User: The target is a plasmid stabilization protein from Hymenobacter.

Target sequence: MAKITFTLGARDDLHQLHEYLTQTSPAYAERLLDKIISRVDALHQFPQMGWTLPEAPGDQLLRELLEGSYRIIYEVLPNDRILILKIHHTSRPLPDLSQL

Starting minibinder: MSPSELIEALRQLFEEAREDIREQASSTEFTGEDLFEGRRIMKEIKAALSPENREEFRSLLREILHNFFSGADEDEIERKVDRVERLLQ

Folding the sequences together gives this model.
């Protein structure tokens, strides 16, 4: 079973997402957070289910999952590890992935 | 899970979150296991609540999630746990 970890940035992304949405729709914020966590949890069984990202720097194999309007950017690492790098709203420009 | 088991699981979840926050300055990666377990615990609490208490829990859940990400001292954790315990009675 793969080990899943989050960068500080990705953990902060989850926090900010919840704080932002709960101001106007607490029930929606709760449901979305639940779905994102569930989608990431599925990576334990299916680490390569996300699409590869062509924007990634040379030897870095980045992938993405979609949940609603949010992109979950992650990397499959050696020894059954998965690192969640960014959770990003699709309406926003993708940040420079070389600096994640 | 019984109500008392849910309350103990909730305490342990808060303690793990506090440890993660204490390690932020020295860590570049944080386990997702607290998030996965927290999701399961919250679903079981919601299922165990009587219908009249579910709306109060939704308000409390917002506070719990804030404390999970930002940290809370031990007194605040005990107050949150006590409120959940009362809702499960």
């Amino acid at each position: 079973m793969a080990k899943i970890t989050f960068t500080l940035g990705a953990r902060d992304d989850l926090h900010q997402l919840h704080e932002y949405l709960t101001q106007t729709s607490p029930a929606y914020a709760e449901r979305l957070l639940d779905k994102i966590i569930s989608r990431v949890d599925a990576l334990h069984q299916f680490p390569q289910m996300g699409w590869t990202l062509p924007e990634a720097p040379g030897d870095q194999l980045l992938r993405e999952l979609l949940e609603g309007s949010y992109r979950i950017i992650y990397e499959v690492l050696p020894n059954d590890r998965i690192l969640i790098l960014k959770i990003h709203h699709t309406s926003r420009p993708l940040p420079d992935l070389s600096q994640l | 899970m019984s109500p008392s088991e849910l309350i103990e699981a909730l305490r342990q979840l808060f303690e793990e979150a506090r440890e993660d926050i204490r390690e932020q300055a020295s860590s570049t990666e944080f386990t997702g296991e607290d998030l996965f377990e927290g999701r399961r615990i919250m679903k079981e609490i919601k299922a165990a609540l009587s219908p009249e208490n579910r709306e109060e829990f939704r308000s409390l859940l917002r506070e719990i999630l804030h404390n999970f990400f930002s940290g809370a001292d031990e007194d605040e954790i005990e107050r949150k746990v006590d409120r959940v315990e009362r809702l499960l009675q």

All structures and binding effects here are computed predictions, not measurements.

The first trial is p.Arg39Ala. Binder Arg39, in helix 2, forms a salt bridge and backbone hydrogen bond with target Asp34 and packs against Asp34, Ile37 and Ser38. Would the substitution hurt the predicted grip?

Model: Yes, it would weaken predicted binding. Alanine keeps only the Ile37 contact, probably lacking the reach and charge to engage Asp34. The starting design remains the incumbent.

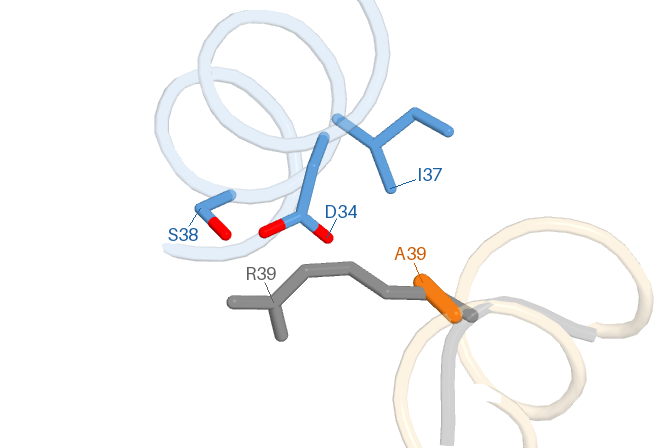
p.Arg39Ala by target Asp34, Ile37 and Ser38, with the old side chain gray, the new orange and target residues blue. Each close-up shows one of several predicted models, with close polar atoms joined by dashes; a bond that most other predictions lack is treated as absent in the text.

User: Binder Gln24 touches target Leu8, while Phe69, in helix 3, lies against Arg11, Leu14 and His15 and hydrogen-bonds to Arg11 through its backbone. Would one expect p.Gln24Ala with p.Phe69Leu to bind less well than the incumbent?

Model: Yes, weaker binding is predicted. Ala24 has no lasting contact, and Leu69 reaches only His15. Both smaller side chains cover less target, so either could be responsible.

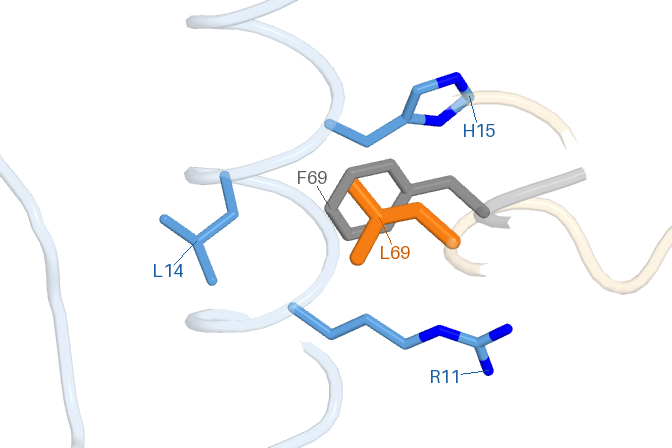
p.Phe69Leu beside target Arg11, Leu14 and His15.

User: Binder Leu65 rests on target His18 and Leu33. Is predicted binding preserved, improved or reduced following p.Leu65Lys with p.Phe69Leu?

Model: Greatly reduced. Lys65 only grazes Leu33, Leu69 keeps just His15, and salt bridges to target Glu30 and Asp34 disappear. A charge may suit this largely nonpolar patch poorly, though lysine's effect is not isolated.

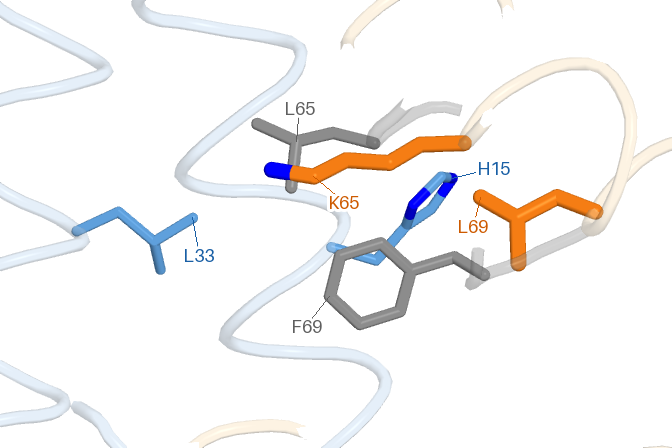
p.Phe69Leu and p.Leu65Lys near target His15 and Leu33, with the old binder overlaid on the new pose.

User: Binder Leu35 nestles against target Phe6 and Ile37. What is the expected outcome of p.Leu35Ile with p.Phe69Tyr, which alters the ring lying on target Leu14?

Model: Much diminished binding is predicted, with no reliable placement on the target. Isoleucine's branching near the backbone or tyrosine's added hydroxyl might spoil a close fit.

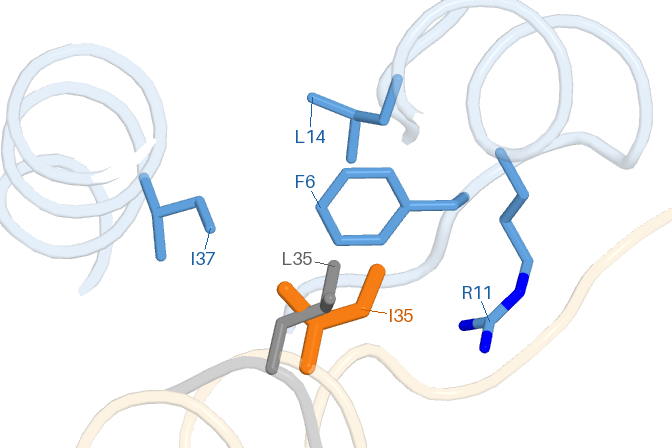
p.Leu35Ile amid target Phe6, Arg11, Leu14 and Ile37.

User: Binder Ser2 sits in a loop without persistent target contact. Would p.Ser2Gly hurt the modeled grip?

Model: No, predicted binding holds about steady. Glycine makes no persistent contact either, so this position probably matters little. The incumbent keeps serine.

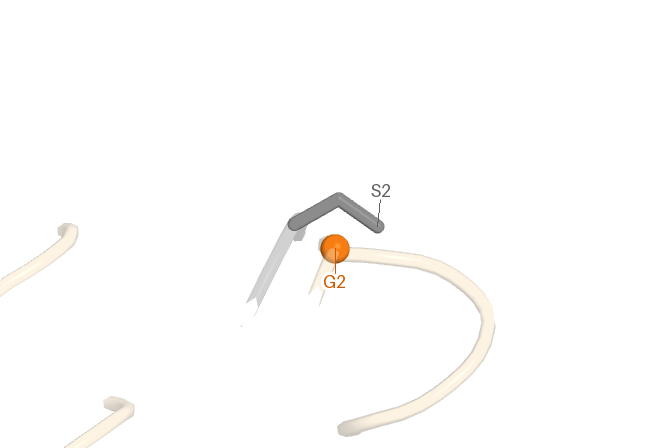
p.Ser2Gly, with no target residue close enough to draw.

User: Binder Gly32 makes a backbone-to-backbone hydrogen bond with target Ile4. Would one anticipate weaker predicted binding from p.Gly32Val combined with p.Phe69Leu?

Model: Yes, far weaker binding is predicted, and no dependable pose emerges. Other Leu69 variants still dock, which casts suspicion on valine crowding the target's strand without proving it.

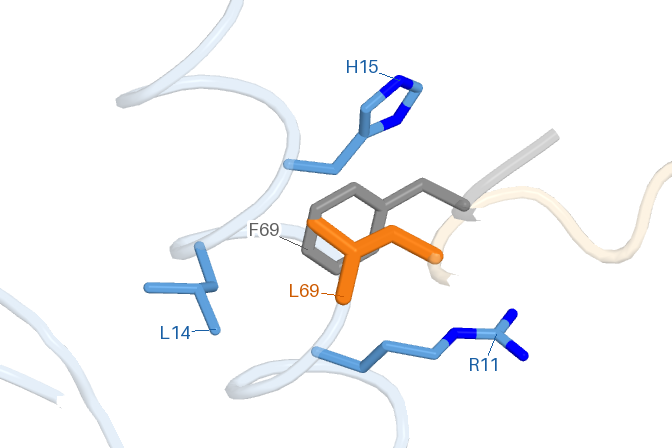
p.Phe69Leu shown with target Arg11, Leu14 and His15.

User: At that same position beside target Ile4, is predicted binding preserved, improved or reduced following p.Gly32Trp alone?

Model: Sharply reduced, again without a trustworthy pose. This substitution acts alone, and together with the valine result it suggests that the backbones approach too closely to leave room for a bulky side chain.

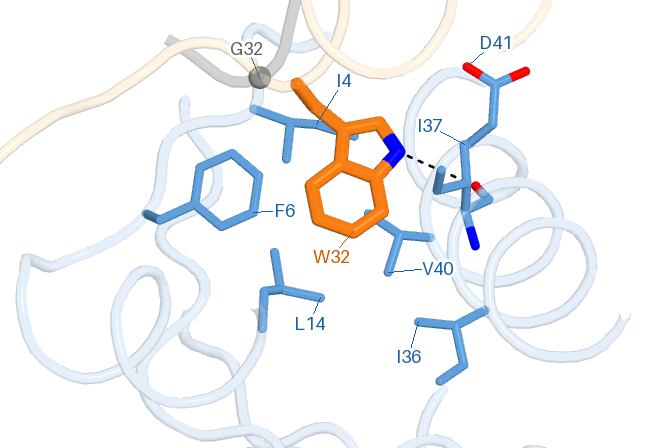
p.Gly32Trp among target Ile4, Phe6, Leu14, Ile36, Ile37, Val40 and Asp41.

User: Binder Arg58, in helix 3, forms a salt bridge with target Glu30. What is the expected outcome of p.Arg58Phe?

Model: A large loss of binding is predicted. The ring touches target Pro26, Ala27 and Glu30, but the salt bridge goes, as do the binder's contacts from Leu65 to Leu33 and Phe68 to Arg11. Nonpolar packing seems a poor replacement for charge pairing here.

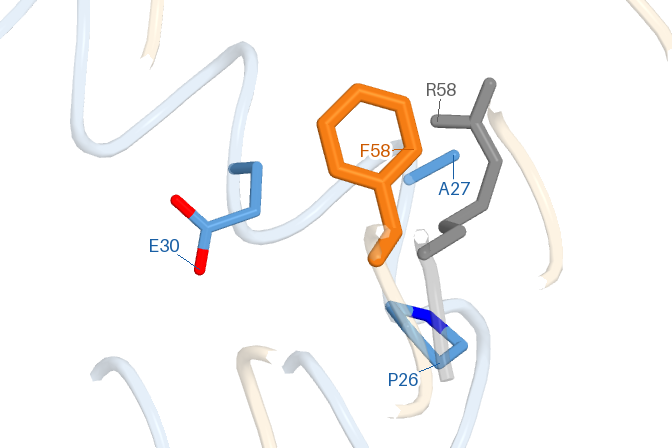
p.Arg58Phe next to target Pro26, Ala27 and Glu30.

User: Binder Phe30, in the strand, pairs its backbone with target Phe6 and touches Leu8 and Arg11. Binder Leu65 contacts target His18 and Leu33. Would p.Phe30Val with p.Leu65Phe hurt the predicted grip?

Model: No, it would improve predicted binding, and this pair becomes the incumbent. Val30 keeps the Phe6 bond and Arg11 contact but leaves Leu8, whose backbone now bonds with binder Thr28. Phe65 retains both partners. Valine suits strands, and phenylalanine may fill its patch better, but neither can be credited separately.

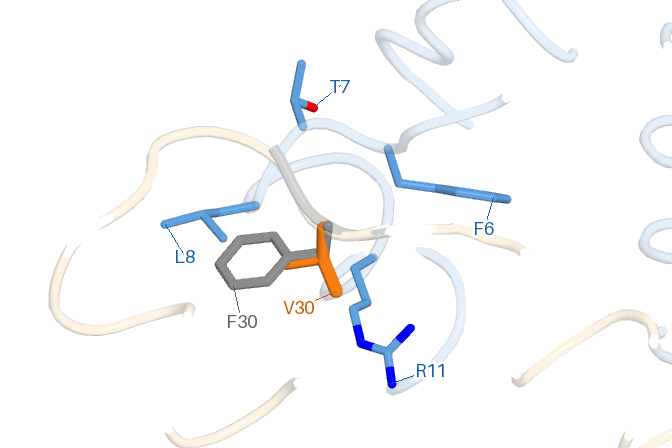
p.Phe30Val alongside target Phe6, Thr7, Leu8 and Arg11.

User: Binder Thr28, in a loop, now has that bond to target Leu8, and Leu61 leans on target Glu30. Would one expect p.Thr28Leu with p.Leu61Tyr to bind less well than the incumbent?

Model: Yes, weaker binding is predicted. Both positions keep their partners, but binder Gln24 leaves Leu8, His66 loses its bond to target Glu19, and Arg62 shifts. The larger tyrosine might nudge helix 3, though these contacts do not settle the cause.

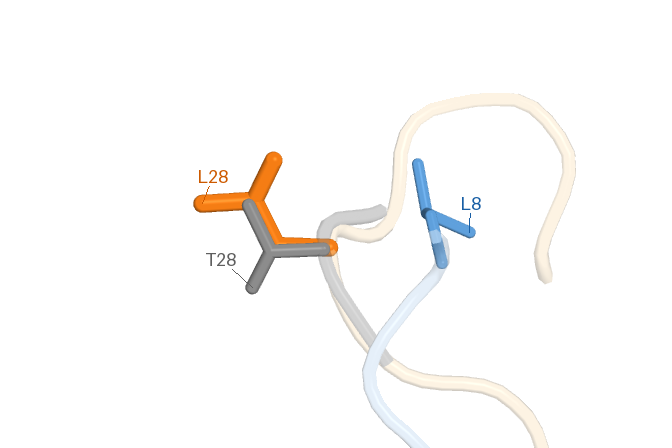
p.Thr28Leu beside target Leu8.

User: Is predicted binding preserved, improved or reduced following p.Thr28Gly alone, at the same contact with target Leu8?

Model: Roughly preserved. The backbone bond survives with glycine, as with leucine, suggesting that it needs no particular side chain. The incumbent retains threonine.

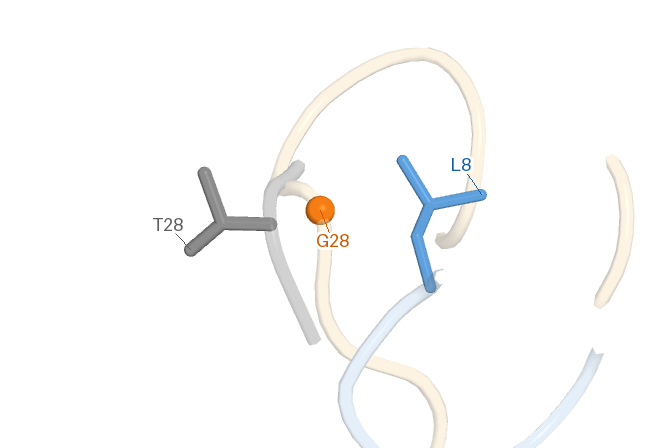
p.Thr28Gly beside target Leu8.

User: Binder Lys46 forms a salt bridge with target Glu30, and Phe69 still covers Arg11, Leu14 and His15. What is the expected outcome of p.Lys46Ile with p.Phe69Leu?

Model: Severely diminished binding is expected. Ile46 has no stable contact, and Leu69 touches Arg11 and His15 but misses Leu14. The lost charge pair and reduced packing may both contribute.

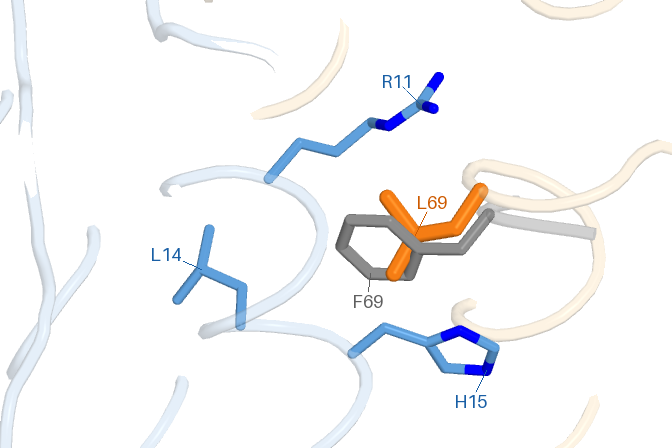
p.Phe69Leu near target Arg11, Leu14 and His15.

User: Binder Met42, in helix 2, makes no consistent target contact. Would p.Met42Arg hurt the modeled grip?

Model: Yes, it would greatly weaken predicted binding. Arginine gains a salt bridge to target Asp34, yet binder Leu61 leaves Glu30 and Phe65 leaves His18. Methionine may support the packing between the binder's helices, which a charge could disturb.

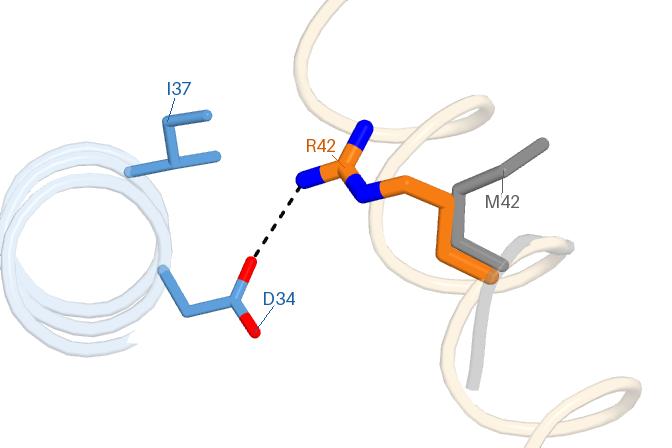
p.Met42Arg near target Asp34 and Ile37.

User: Binder Leu61 touches target Glu30, and His66 hydrogen-bonds to target Glu19. Would one anticipate weaker predicted binding from p.Leu61His with p.His66Tyr?

Model: Yes, weaker binding is predicted. His61 adds a hydrogen bond to Glu30, while Tyr66 keeps the Glu19 bond and packs against His18 and Glu19. However, binder Leu35 loses target Phe6 and Gln24 loses Leu8. Those losses may outweigh the gains, but the contacts give no clear explanation.

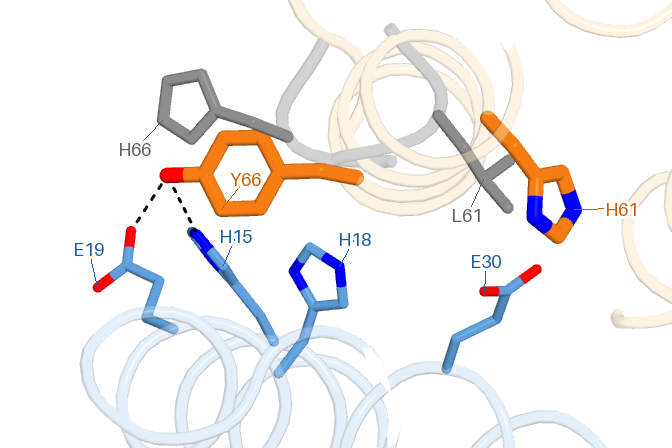
p.His66Tyr and p.Leu61His with target His15, His18, Glu19 and Glu30.

User: Binder Glu33, early in helix 2, hydrogen-bonds to target His44. Is predicted binding preserved, improved or reduced following p.Glu33Pro?

Model: Heavily reduced. Proline only brushes target Arg11, and the binder's hydrogen bonds to Ile4, Thr5 and Phe6 vanish. Its rigid ring and missing amide hydrogen probably distort the junction that positions the binder's strand.

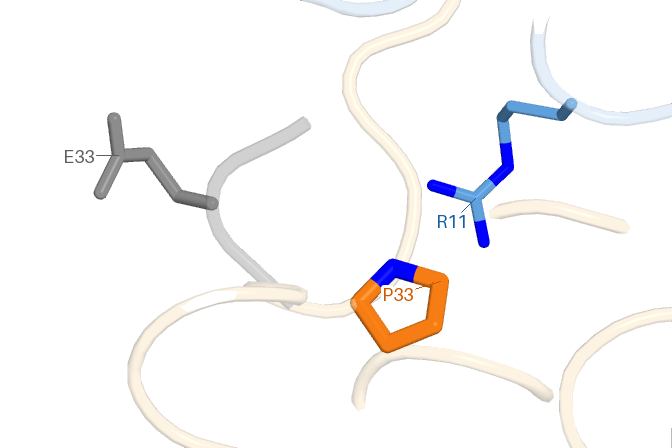
p.Glu33Pro near target Arg11, with the old binder overlaid on the new pose.

User: Binder Lys43, in helix 2, forms a salt bridge with target Asp34. What is the expected outcome of p.Lys43His?

Model: Improved binding is predicted, so this variant becomes the incumbent. Histidine hydrogen-bonds to Asp34 in place of the salt bridge. With binder Arg39 already supplying charge there, a shorter, less flexible partner may fit better.

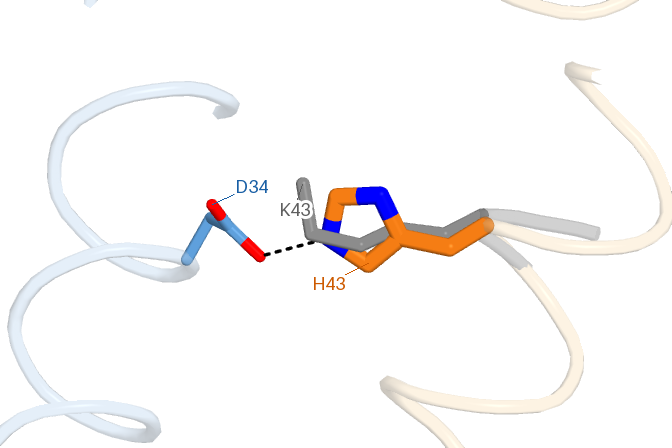
p.Lys43His beside target Asp34.

User: Which design is best overall, and what does this target want?

Model: The best carries p.Phe30Val, p.Leu65Phe and p.Lys43His. It is predicted to bind far better than the start, with a confidently modeled interface.

Final sequence: MSPSELIEALRQLFEEAREDIREQASSTEVTGEDLFEGRRIMHEIKAALSPENREEFRSLLREIFHNFFSGADEDEIERKVDRVERLLQ

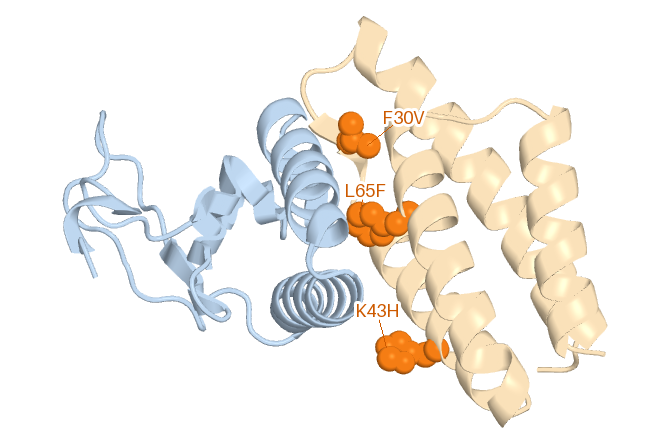
The final complex, with the target pale blue, the binder pale orange and side chains that differ from the start as orange spheres.

The predictions favor backbone pairing from binder positions 28, 30 and 32 to target Leu8, Phe6 and Ile4. Position 28 tolerates losing its side chain, 30 accommodates valine, and 32 appears to need glycine.

They also favor nonpolar packing: binder Leu35 on target Phe6 and Ile37, Phe65 on His18 and Leu33, and Phe69 on Arg11, Leu14 and His15. Every variant replacing Phe69 fares worse, though each carries a second substitution. Binder Phe36, never varied, covers the patch around target Ile37 and Val40.

For the target's acidic residues, the predictions favor positive or hydrogen-bonding partners: binder Arg39 and His43 at Asp34, Lys46 and Arg58 at Glu30, and His66 at Glu19. They disfavor bulk at binder position 32, proline at 33, arginine at 42, and trading the arginines at 39 or 58 for nonpolar side chains.